# Side-chain replacements in a nanobody against the DNA translocase FtsK

The target was the *Bacillus* DNA translocase FtsK (SpoIIIE), represented by a sequence that may cover only one domain.

Target sequence: MKKYEISFIVFLRRRTMEEKIKEYVDRIYEPVKEWVITRKIISTTMLQRRFRIGYTRAARIINRLEENNIIEPREGRGPRKVLANK

Starting nanobody (VHH): QVQLVESGGGLVQAGGSLRLSCAASGSIFGRSRFGWYRQAPGKERELVAAINSTGRTHYADSVKGRFTISRDNAKNTVYLQMNSLKPEDTAVYYCNFRLFKYGGSSVSRVSYWGKGTPVTVSS

Predicted structure:
Amino acid sequence: MKKYEISFIVFLRRRTMEEKIKEYVDRIYEPVKEWVITRKIISTTMLQRRFRIGYTRAARIINRLEENNIIEPREGRGPRKVLANK
Amino acid sequence: QVQLVESGGGLVQAGGSLRLSCAASGSIFGRSRFGWYRQAPGKERELVAAINSTGRTHYADSVKGRFTISRDNAKNTVYLQMNSLKPEDTAVYYCNFRLFKYGGSSVSRVSYWGKGTPVTVSS
Repeated sequence: MKKYEISFIVFLRRRTMEEKIKEYVDRIYEPVKEWVITRKIISTTMLQRRFRIGYTRAARIINRLEENNIIEPREGRGPRKVLANK
Repeated sequence: QVQLVESGGGLVQAGGSLRLSCAASGSIFGRSRFGWYRQAPGKERELVAAINSTGRTHYADSVKGRFTISRDNAKNTVYLQMNSLKPEDTAVYYCNFRLFKYGGSSVSRVSYWGKGTPVTVSS
């Protein structure tokens, strides 16, 4: 197999994974974010109750909020501090 | 597994500058986020600055305008440019690297910490 062919195959796999990760943004992410920025603290349970969603969906949204510096990055569990500015 | 190599700490006079670096290597997949934390003796560890893979940043109020976080995605390296240093900035600075996984039925984030690099700002 030629070097270019191997590199091209690896490149396509990386792009596909990145596209899947990008496309995995929840449809309610923006409404959730808009509500979260009005809070001082947030938790998975608060999202579940407020938006009537399951744990896994709430956890995904929490992770995206953390990734985007909207909420405090924390080790372990517990309430997360909302980061007021950008 | 991901390994973090920190550098750039040391002793500096008030008003001076330092640049911290932290390189992440190993099995890196998905979206990621770097953070710099610091801990002074007798105090809790606090977030200083953070940057995600698309360049979105956050700064603690105490360092805004003086510190700049940046990253090189190709090298998986984060930098903290610390200017106009004050004695109050004296602390051990820790690099934090987080990976985020959003696929399938699993939801996870994995966190890695550096050993810390001491920064001392003398008056």

The site on the target comprised a helical surface, including Ile21, Tyr24, Ala59, Arg60, Asn63, Arg64, Glu66, Glu67 and Asn68, and loop residues including Asn69, Pro73, Glu75 and Leu83. Numbering is sequential along each chain and follows no antibody scheme.

All structures and binding effects were computed, not measured. Each mutant was compared with its parent, the best design up to that point.

## CDR1 and CDR3 along the helical surface

Arg31Pro, in CDR1, outperformed the starting design in silico. Binder Arg31 had rested against target Ile21 and Glu67 and formed a salt bridge with the latter, but it also lay near the positively charged target Arg64. Proline retained only the packing against Glu67. Relief of charge repulsion, perhaps with a stiffer loop, may have outweighed the lost salt bridge. This mutant became the parent.

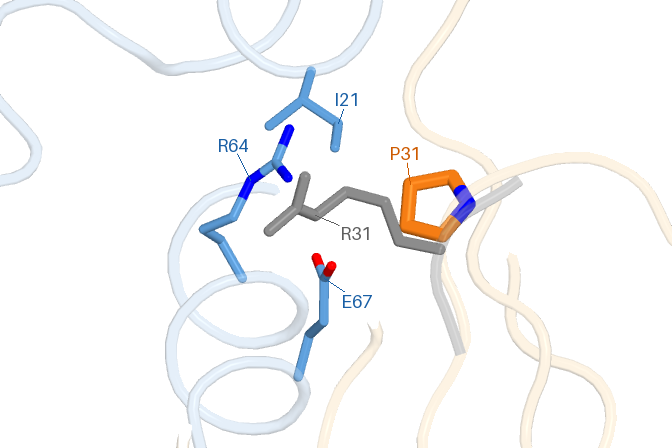
Arg31Pro beside target Ile21, Arg64 and Glu67, with the old side chain in gray, the new one in orange and target residues in blue. Dashes in these pictures mark polar contacts in a single prediction; only those that persist from model to model count as bonds in the text.

The CDR3 replacement Arg98Lys left predicted binding essentially unchanged and was not retained. Lysine preserved the salt bridges to target Glu66 and Glu75 but lost arginine's packing against target Pro73, suggesting that positive charge mattered more here than side-chain shape.

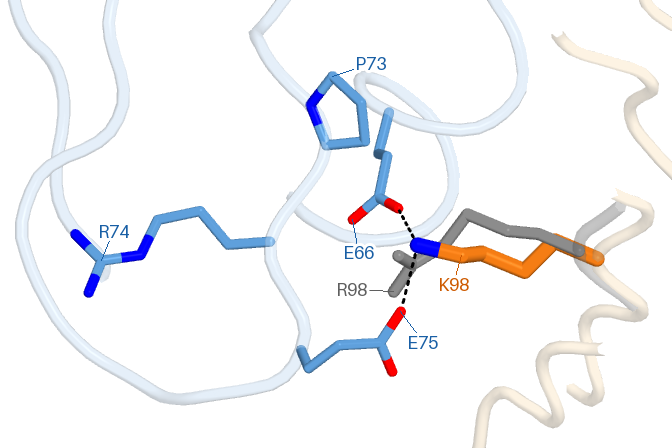
Arg98Lys with target Glu66, Pro73, Arg74 and Glu75.

Val107Tyr, also in CDR3, was predicted to bind more weakly, so valine stayed. Both side chains lay against target Ala59, Arg60 and Asn63, but in the mutant, binder Tyr102 lost its hydrogen bond to the backbone of target Arg64. The larger ring found no new partner and may have displaced the surrounding loop.

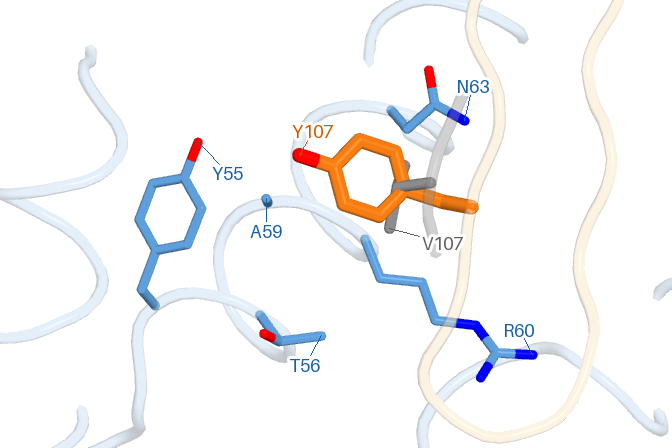
Val107Tyr with target Tyr55, Thr56, Ala59, Arg60 and Asn63.

## CDR2 at the end of the target helix

Ala50Trp, in CDR2, underperformed the parent by a wide margin in silico and was discarded. Alanine had only grazed target Asn69, and the tryptophan mutant could not be placed on the target with confidence. There may have been too little room for an indole ring, although no reliable contacts were available to confirm this.

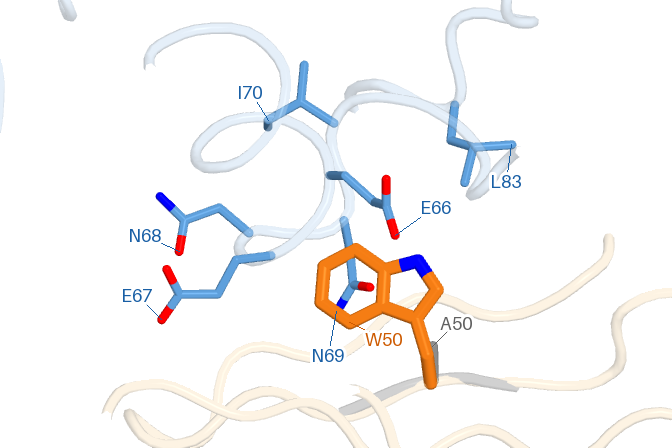
Ala50Trp superimposed on the parent's pose, with target Glu66 through Ile70 and Leu83.

Much weaker binding was predicted for Asn52Asp, in the same loop. Binder Asn52 had formed hydrogen bonds to target Asn68 and the backbone of target Glu67, whereas the mutant had no reliable binding mode. Aspartate has nearly the same shape but lacks the amide's hydrogen-bond donor, and it would bring negative charge close to Glu67. Either difference could account for the result.

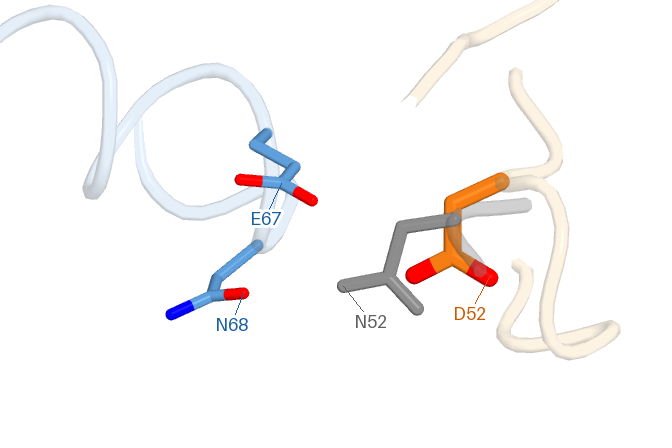
Asn52Asp with target Glu67 and Asn68.

Asn52His likewise underperformed severely in silico. Its placement was too uncertain to show whether anything replaced asparagine's hydrogen bonds. Because histidine can donate a hydrogen bond and is not acidic, the two mutants together suggested a need for the particular size and geometry of the amide. The parent kept Asn52.

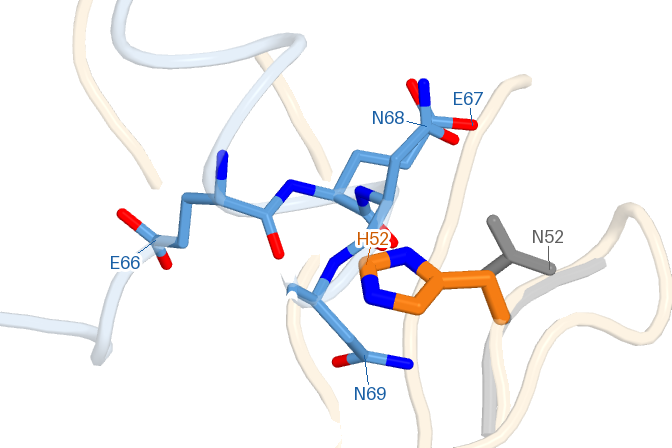
Asn52His superimposed on the parent's pose, with target Glu66, Glu67, Asn68 and Asn69.

## CDR3 around target Glu66 and Arg60

With Phe100Tyr in CDR3, the nanobody was predicted to bind more tightly. The ring still lay against target Asn63, Glu66 and Glu67, and the added hydroxyl formed a hydrogen bond to Glu66. Elsewhere, binder Arg56 gained a hydrogen bond to the backbone of target Asn68, and binder Tyr102 gained packing against target Glu67. Tyrosine probably suited this acidic patch because it supplied a donor without sacrificing aromatic contact. It was carried forward.

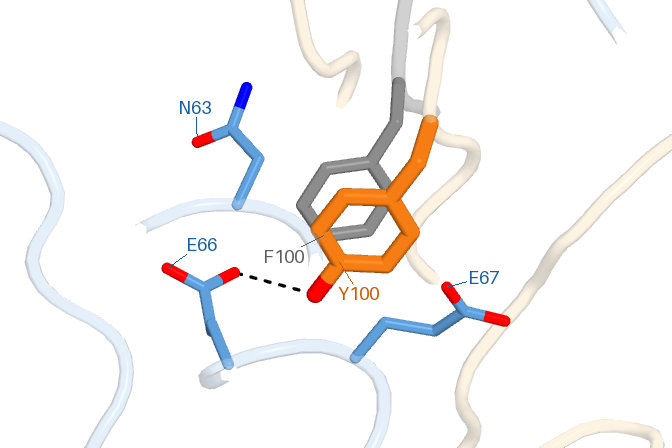
Phe100Tyr with target Asn63, Glu66 and Glu67.

Arg109Val, later in CDR3, outperformed its parent in silico and was adopted. Arginine had made a salt bridge with target Glu66 and a hydrogen bond to the backbone of target Arg74, while sitting near the like-charged target Arg80. Valine exchanged these interactions for packing against target Asn63. As at binder position 31, a salt bridge may have been worth less than the cost of holding a long, flexible cation beside another positive charge.

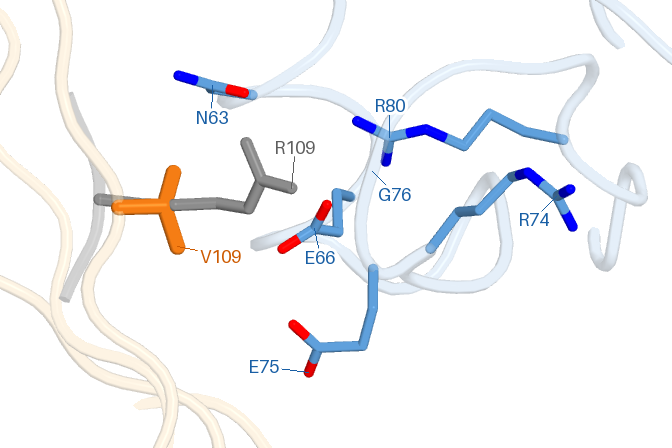
Arg109Val with nearby target residues, including Asn63, Glu66, Arg74 and Arg80.

Ser106Gly made no appreciable difference to predicted binding, and serine was kept. This CDR3 serine had no consistent contact with the target, and glycine only brushed target Arg60, so the side chain appeared to contribute little.

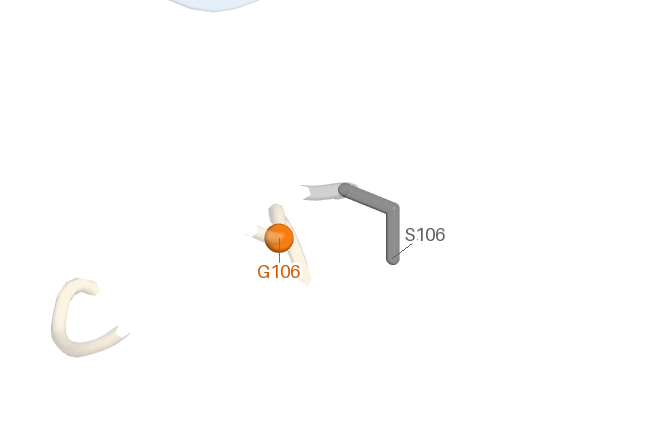
Ser106Gly, with no target residue near enough to be drawn.

## CDR2 and CDR3 near target Asn68 and Arg60

The double mutant Arg56Ile + Val107Thr was predicted to bind more tightly and became the parent. In CDR2, isoleucine preserved the hydrogen bond from the binder backbone to target Asn69 and added packing against target Asn68. In CDR3, threonine, which resembles valine in shape, stayed against target Ala59 and Arg60 and added a hydrogen bond to target Asn63. Either gain could have helped, but neither replacement was tested alone.

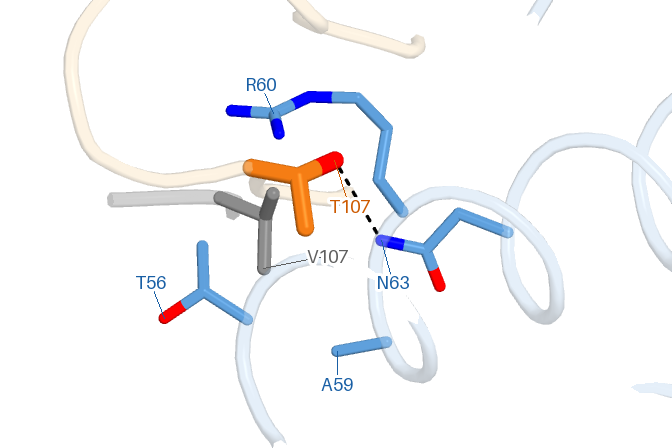
Val107Thr with target Thr56, Ala59, Arg60 and Asn63.

Ile56Gln performed on a par with the new parent in silico, and isoleucine remained. Glutamine reproduced both the packing against target Asn68 and the backbone hydrogen bond to target Asn69, implying that this position did not require a hydrophobic side chain.

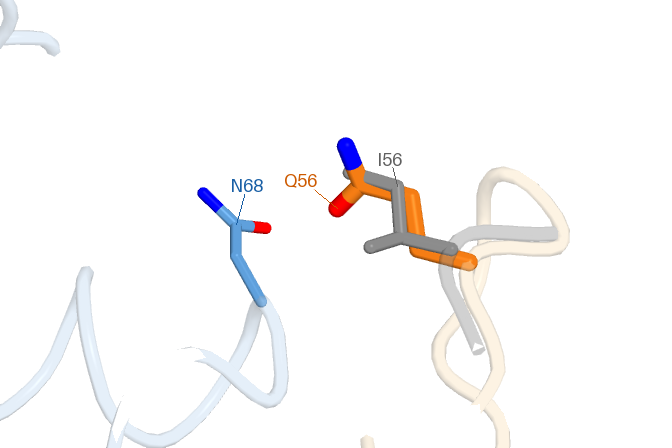
Ile56Gln with target Asn68.

Ala50Thr + Ser105Thr, in CDR2 and CDR3 respectively, was predicted to bind far more weakly and was dropped. Binder residue 50 remained in marginal contact with target Asn69, while residue 105, previously skimming target Thr56 and Arg60, reached only Thr56. The larger changes occurred elsewhere. Binder Trp113 gained packing against target Glu75, but binder Leu47, Asn52 and Ile56 lost theirs against target Leu83, Glu67 and Asn68, respectively. Losses around CDR2 would fit crowding at position 50, as proposed for Ala50Trp, although an effect of Ser105Thr could not be excluded.

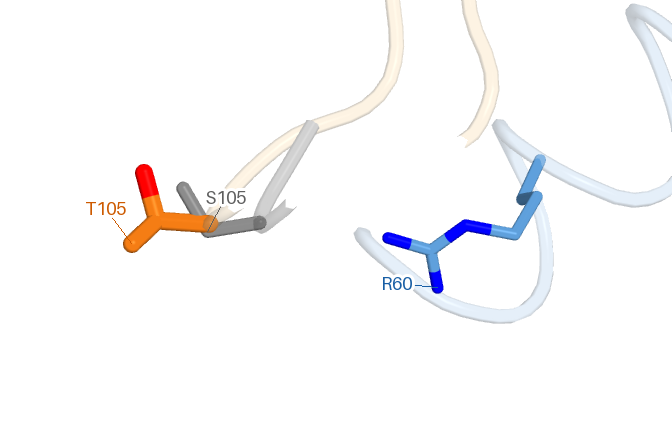
Ser105Thr with target Arg60.

## The CDR3 loop and the base of CDR2

Predicted binding was about the same after Gly103Glu, in CDR3. Glutamate packed against target Tyr24, which glycine had scarcely reached. The added contact brought no evident benefit, and the replacement was not kept.

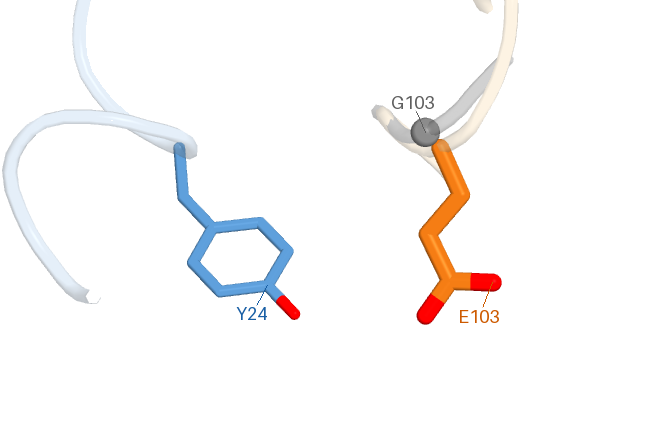
Gly103Glu with target Tyr24.

Thr107Pro roughly matched the parent in silico, leaving threonine in place. Proline maintained the packing against target Ala59 and Arg60 but gave up the hydrogen bond to target Asn63. That bond was apparently dispensable, or its loss was offset by proline's rigidity. Taken with Val107Tyr, this pointed to compact size as the main requirement.

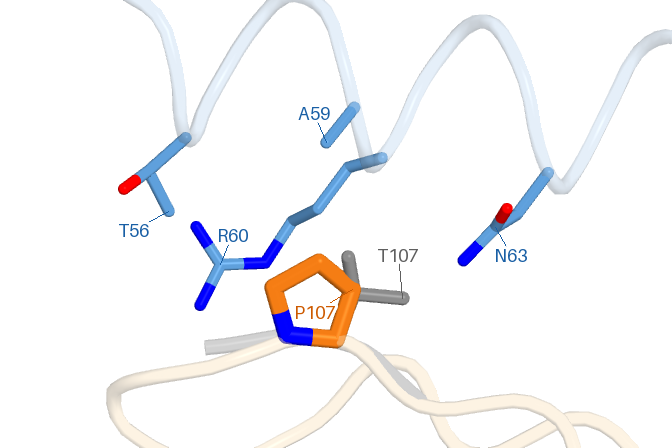
Thr107Pro with target Thr56, Ala59, Arg60 and Asn63.

The CDR2 mutant Ile51Gln underperformed in silico and was set aside. Both side chains made only glancing contact with target Asn69, so the local contacts did not explain the result. In CDR3, binder Gly104 lost its backbone hydrogen bond to target Arg60, and binder Thr107 bonded to target Asn63 through its backbone instead of its side chain. A polar residue at position 51 may have disturbed the nanobody's own packing.

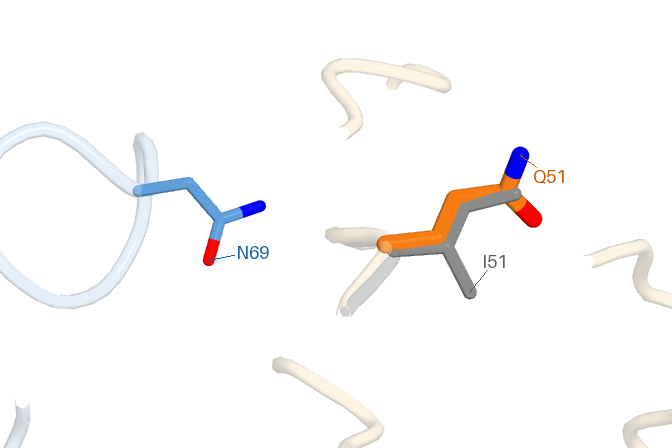
Ile51Gln with target Asn69, with the parent binder superimposed on the mutant's pose.

Ser108Arg, in CDR3, was neutral for predicted binding and was not adopted. Like serine, arginine only grazed target Asn63, and its extra length and charge found no partner.

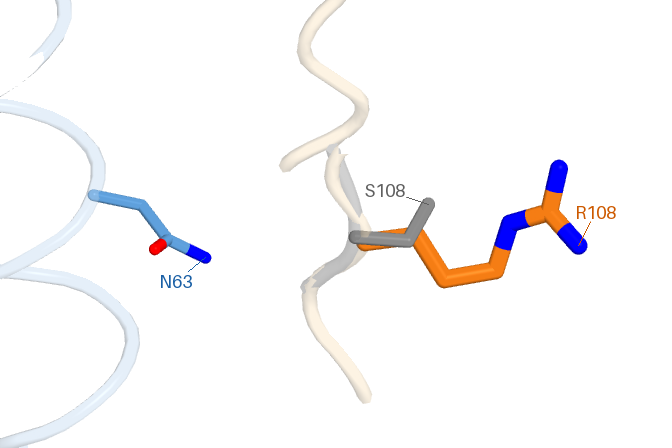
Ser108Arg with target Asn63.

For Gly104Val, in the same loop, computed binding was comparable to the parent's, so glycine stayed. The hydrogen bond to target Arg60 persisted, as was plausible for a bond made by the binder backbone. Another backbone bond to Arg60 shifted from binder Tyr102 to Gly103, suggesting that the loop could adjust to the added bulk.

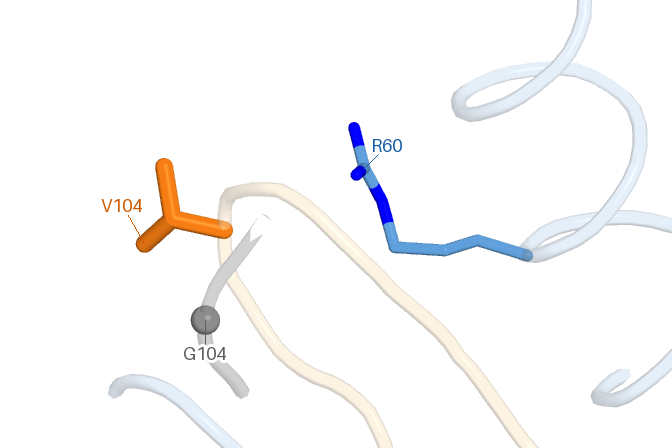
Gly104Val with target Arg60.

## The interface as a whole

The best design carried Arg31Pro + Arg56Ile + Phe100Tyr + Val107Thr + Arg109Val. It far outperformed the starting nanobody in silico, and its interface was predicted with confidence.

Final sequence: QVQLVESGGGLVQAGGSLRLSCAASGSIFGPSRFGWYRQAPGKERELVAAINSTGITHYADSVKGRFTISRDNAKNTVYLQMNSLKPEDTAVYYCNFRLYKYGGSSTSVVSYWGKGTPVTVSS

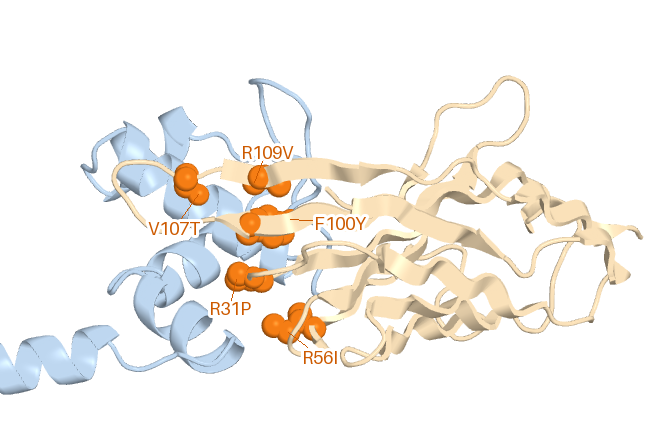
The final complex, with the target in pale blue, the binder in pale orange and side chains that differ from the start as orange spheres.

The predictions favored a binder that covered the target helix with aromatic rings able to form hydrogen bonds. Binder Tyr100 lay against target Asn63, Glu66 and Glu67 and bonded to Glu66. Binder Tyr102, which was never varied, packed against target Tyr24, Asn63 and Arg64 and made hydrogen bonds along the helix. Around these rings, the favored CDR3 had a positive residue at 98 facing target Glu66, a compact one at 107 against target Ala59 and Arg60, and valine at 109. Positions 103, 104, 106 and 108 tolerated the replacements tried.

In CDR1, the predictions preferred proline to arginine at 31. In CDR2, they favored a small alanine at 50, a hydrophobic isoleucine at 51 and the asparagine amide at 52, with isoleucine or glutamine at 56 against target Asn68. Binder Arg33, Leu47 and His58, also unvaried, contacted the target's loop residues.

The models argued against added bulk at binder position 50, a large ring at 107, a polar residue at 51 and loss of Asn52. They also disfavored binder arginines beside target Arg64 or Arg80, even where those arginines formed salt bridges.